# Editing an antibody against a Nocardia prevent-host-death protein

The surface this antibody covers combines helices, strands and adjoining loops, mixing hydrophobic side chains with charged ones. It belongs to a prevent-host-death family protein from Nocardia, possibly a single domain of it.

Target sequence: MHFEEFRAVGALDEEIAADLADVASRYGSYVTISCHGRTVHALVLPMCWDVLQIRAGDLVTVITERGHRPSNDEDRRALQDFVDSFHRLTTPRRAVALQ

Starting antibody Fv: VH: QVQLVQSGAEVKKPGSSVKVSCKASGYTFGDYLLHWVRQAPGQGLEWIGYIYAEYDLIEYNQKFKDKATITADESTNTAYMELSSLRSEDTAVYYCARAYGGLDYWGQGTLVTVSS VL: DIQMTQSPSTLSASVGDRVTITCSASSSVTFVHWYQQKPGKAPKLLIYTTNNLQSGVPARFSGSGSGTEFTLTISSLQPDDFATYYCHQSRPKSSTFGQGTKVEVK

Structures and outcomes here are all predictions, with nothing measured. Numbering runs sequentially along each chain. Antibody residues are marked heavy-chain or light-chain, and all others belong to the target. Each round edits the best design so far, called the reference.

## Heavy-chain Y55W

Can a larger ring replace tyrosine? The edit is Y to W at position 55, where heavy-chain Y55 rests against R38 and V51 and hydrogen-bonds to the T39 backbone.

The variant scores far below the reference. It cannot be placed reliably, so poor fit of the ring is only a guess.

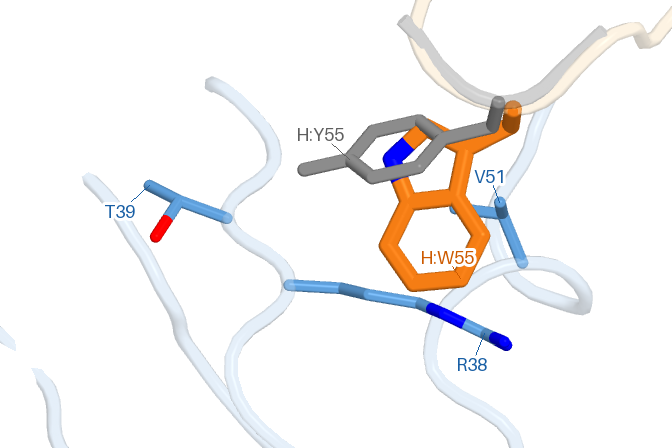
Heavy-chain Y55W overlaid on the earlier pose near R38, T39 and V51, with the old side chain gray, the new orange and target residues blue. Each close-up shows one of several predicted models, with close polar atoms joined by dashes; the text goes by what most predictions agree on, which may be fewer bonds.

## Heavy-chain L33D

What does a charge do beside V44 and M47? Heavy-chain L33 touches both, and the edit is L to D at position 33.

This is computed to be strongly unfavorable, and the pose becomes uncertain. Burying a carboxylate against hydrophobic side chains is probably costly.

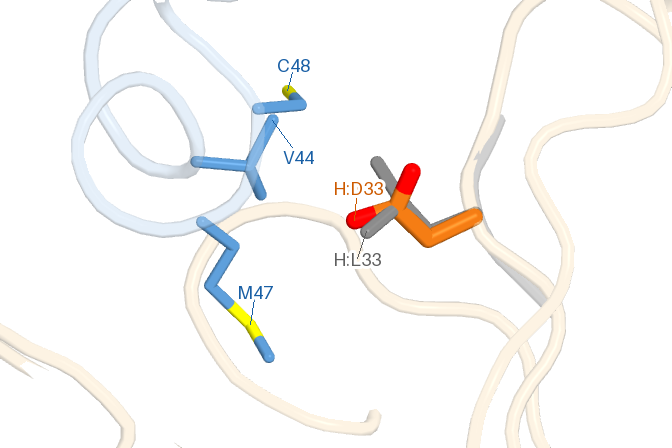
Heavy-chain L33D on the earlier pose, near V44, M47 and C48.

## Heavy-chain Y100E and G101S

How does a more polar CDR-H3 fare? The heavy-chain edits are Y to E at position 100 and G to S at position 101. The tyrosine contacts Y30, H41 and L43, while the glycine grazes L43 and V44.

The pair scores far below the reference. Both new residues merely brush L43, the glutamate also V44, and light-chain N52 loses its hydrogen bond to S25. Lost packing may matter, but neither edit can be singled out.

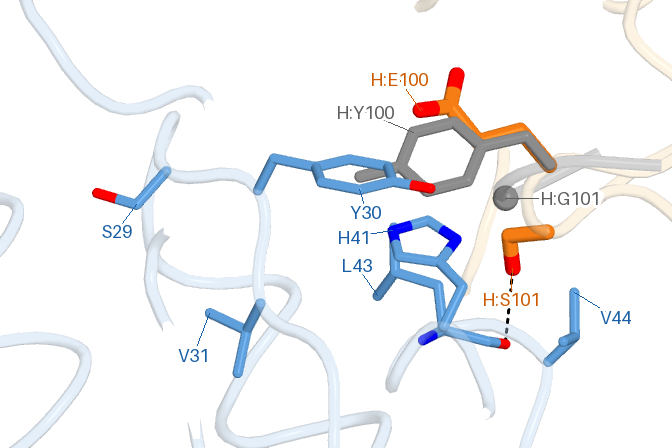
Heavy-chain Y100E and G101S near Y30, H41, L43 and V44.

## Light-chain K93Y

Can a ring stand in for a charge? The edit is K to Y at position 93, where light-chain K93 forms a salt bridge with D50.

It is computed to be unfavorable. The tyrosine finds no lasting contact, and new packing by other residues against P46 and M47 apparently cannot repay the lost bridge.

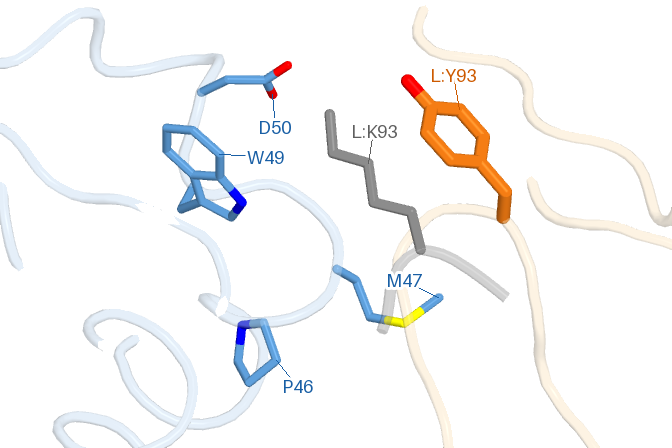
Light-chain K93Y near P46, M47, W49 and D50.

## Heavy-chain Y100I

Would an aliphatic side chain suit Y30, H41 and L43? Heavy-chain Y100 touches these, and the edit is Y to I at position 100.

The design scores well below the reference, with no dependable pose. Short, branched and nonpolar, isoleucine may be a poor partner for H41.

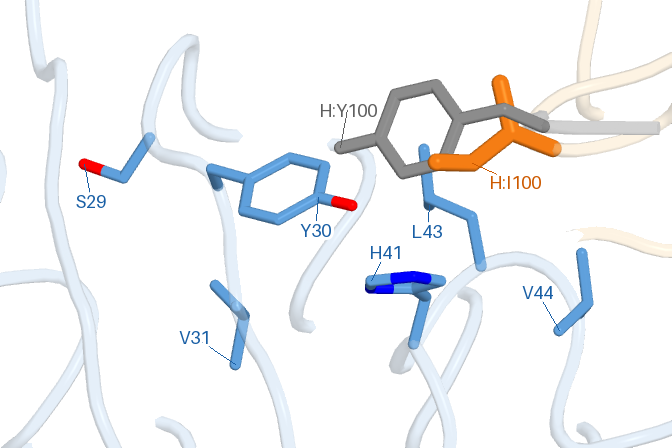
Heavy-chain Y100I near Y30, H41 and L43.

## Heavy-chain Y55I and light-chain K93L

What about aliphatic residues in both chains? Heavy-chain Y to I at position 55 replaces the partner of R38, T39 and V51. Light-chain K to L at position 93 replaces that of D50.

Together they are computed to be very unfavorable, and placement is unreliable. Losing a hydrogen-bonding side chain or the charge could each contribute.

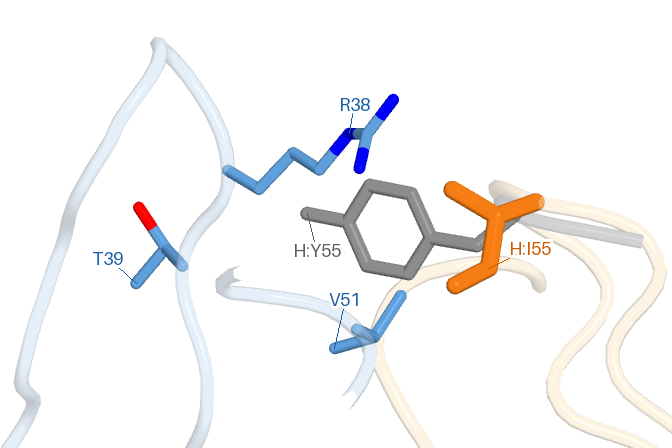
Heavy-chain Y55I on the earlier pose, near R38, T39 and V51.

## Light-chain S90R and P92H

Does CDR-L3 have room for larger residues? The light-chain edits are S to R at position 90, which touches M47, and P to H at position 92, which touches E14.

The result scores far below the reference and lacks a trustworthy pose. Arginine may crowd M47, though this round cannot separate the edits.

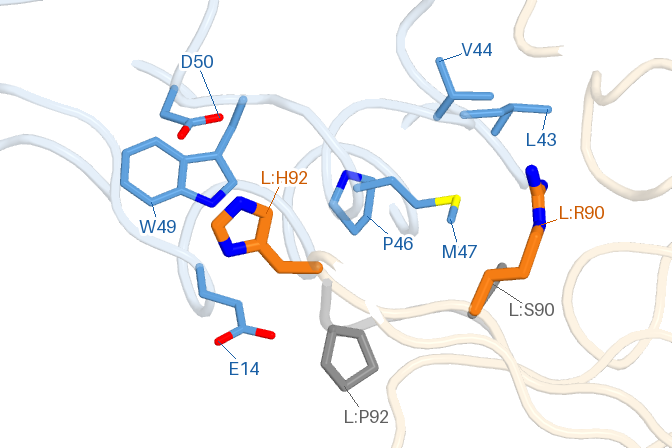
Light-chain S90R and P92H near E14, P46 and M47.

## Heavy-chain Y55T

Is a small hydroxyl side chain enough? The edit is Y to T at position 55, the heavy-chain contact for R38, T39 and V51.

Threonine is computed to be strongly unfavorable, leaving the pose unresolved. It is probably too short to span those partners.

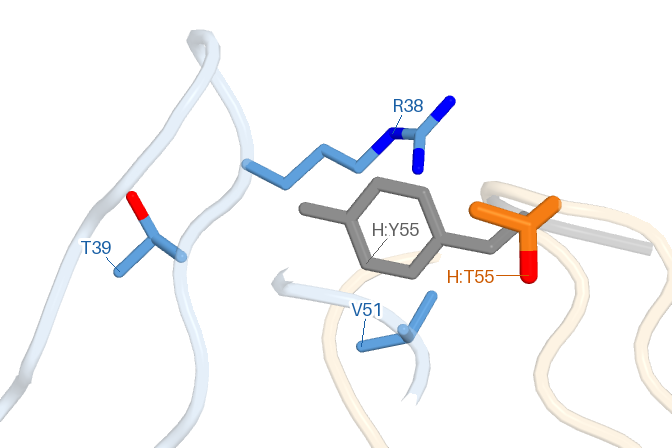
Heavy-chain Y55T on the earlier pose, near R38, T39 and V51.

## Heavy-chain G101V

Can valine occupy the space by L43 and V44? Heavy-chain G101 only skims them, and the edit is G to V at position 101.

This scores far below the reference. Valine makes no stable contact, and light-chain N52 loses its bond to S25. The branched side chain may disturb the loop.

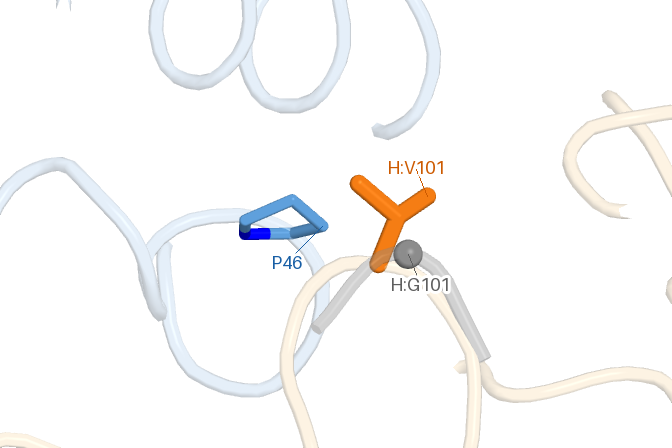
Heavy-chain G101V near P46, with the old binder overlaid on the new pose.

## Heavy-chain G101A

What does a single methyl do there? The heavy-chain edit is G to A at position 101, again replacing a faint contact with L43 and V44.

Alanine scores above the reference and is carried forward. It settles against L43, while heavy-chain L57 gains contact with V51. A methyl seems to fill a gap too tight for valine.

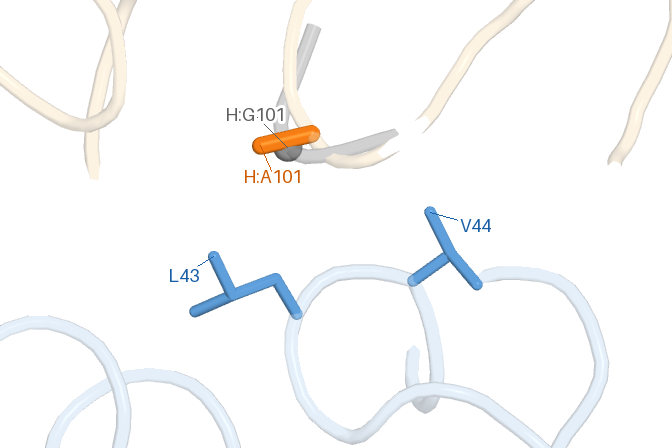
Heavy-chain G101A near L43 and V44.

## Heavy-chain E54A and Y100E

What happens when one acid leaves and another arrives? The heavy-chain edits are E to A at position 54, which has no regular target contact, and Y to E at position 100, which touches Y30, H41 and L43.

The combination is computed to be favorable and becomes the reference. Heavy-chain E100 lies against H41 and hydrogen-bonds with it, including through backbone, although heavy-chain Y32 loses H41. Heavy-chain A54 remains out of contact.

The new bonds may help, but neither edit is isolated. Glutamate's different showing in round 3 suggests that its surroundings matter.

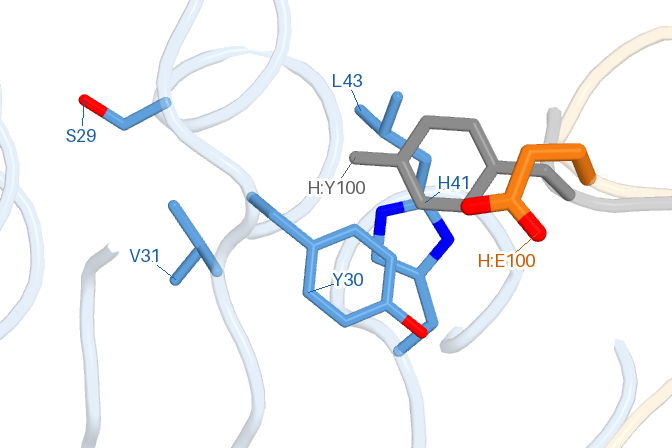
Heavy-chain Y100E near Y30, H41 and L43.

## Light-chain F31W

How does a broader ring sit on the helix? The edit is F to W at position 31, where light-chain F31 contacts A21 and S25.

It scores about level with the reference and is not kept. Tryptophan adds L43, perhaps offset by losses elsewhere: hydrogen bonds to T39 and H41, and light-chain T49's contact with S25.

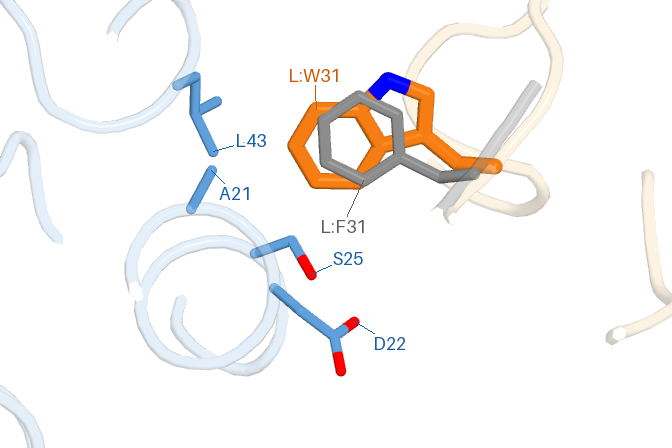
Light-chain F31W near A21, D22, S25 and L43.

## Light-chain P92K

Does lysine suit this spot in CDR-L3? The edit is P to K at position 92, where light-chain P92 touches E14 and P46.

The variant scores above the reference and replaces it. Lysine keeps E14, forms a salt bridge with E15 and bonds backbone to backbone with P46. Light-chain R91 also pairs with E15 and light-chain K93 bonds to P46, while light-chain N52 loses S25. Complementary charge and a backbone NH, which proline lacks, plausibly explain the gain.

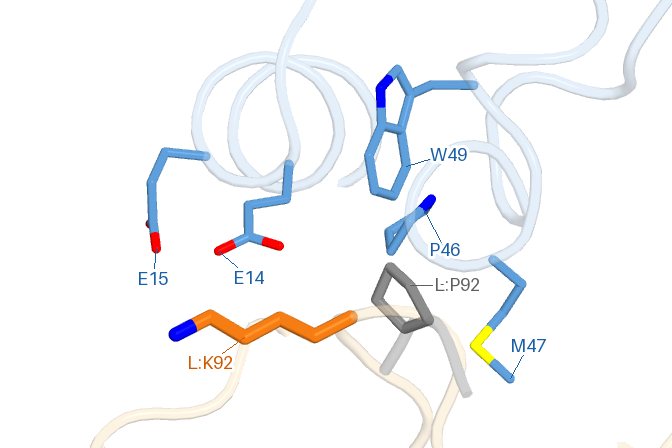
Light-chain P92K near E14, E15 and P46.

## Heavy-chain Y55W, revisited

How does tryptophan fare in the updated design? The edit is again Y to W at position 55, where heavy-chain Y55 still engages R38, T39 and V51.

It is computed to be unfavorable. Tryptophan retains those partners and the hydrogen bond, so the contacts do not explain the drop.

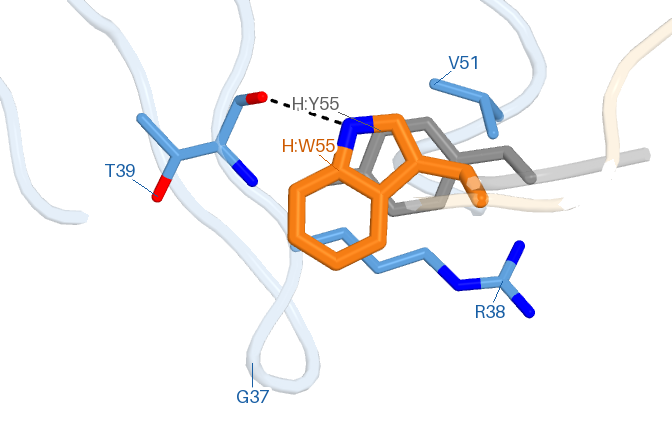
Heavy-chain Y55W near R38, T39 and V51.

## Heavy-chain Y55P

Can proline serve here? The heavy-chain edit is Y to P at position 55, replacing the same partner of R38, T39 and V51.

Proline scores below the reference. It reaches only V51, and heavy-chain E100 gains Y30 but loses a hydrogen bond to H41. The missing polar contacts are a likely cause.

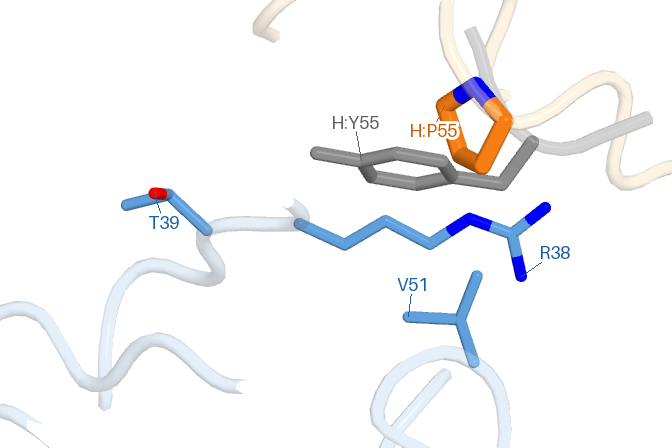
Heavy-chain Y55P near R38, T39 and V51.

## What this target wants

The best design carries heavy-chain E54A, Y100E and G101A with light-chain P92K. It scores far above the start, with a confidently predicted interface.

Final sequence: VH: QVQLVQSGAEVKKPGSSVKVSCKASGYTFGDYLLHWVRQAPGQGLEWIGYIYAAYDLIEYNQKFKDKATITADESTNTAYMELSSLRSEDTAVYYCARAEAGLDYWGQGTLVTVSS VL: DIQMTQSPSTLSASVGDRVTITCSASSSVTFVHWYQQKPGKAPKLLIYTTNNLQSGVPARFSGSGSGTEFTLTISSLQPDDFATYYCHQSRKKSSTFGQGTKVEVK

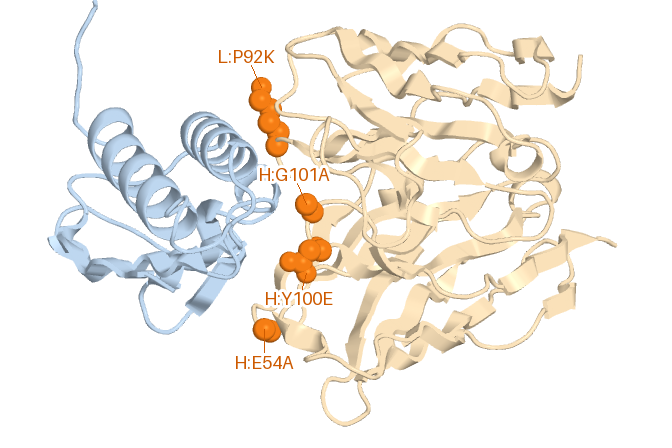
The final complex, with the target pale blue, the binder pale orange and changed side chains as orange spheres.

On the heavy chain, the predictions favor hydrophobic L33 against V44 and M47, tyrosine at 55 spanning R38, T39 and V51, and small A101 beside L43. Heavy-chain E100 suits H41 when accompanied by A54 and A101 on the same chain. The unedited heavy-chain Y50 and Y52 supply hydrogen bonds to the target backbone.

On the light chain, they favor positive residues at 91 to 93 facing E15 and D50, with backbone free to bond to P46. Either F or W at 31 serves against the helix.

The predictions argue against an acid at heavy-chain 33, branched residues at heavy-chain 100 or 101, any tested replacement for heavy-chain Y55, and giving up the charge at light-chain 93.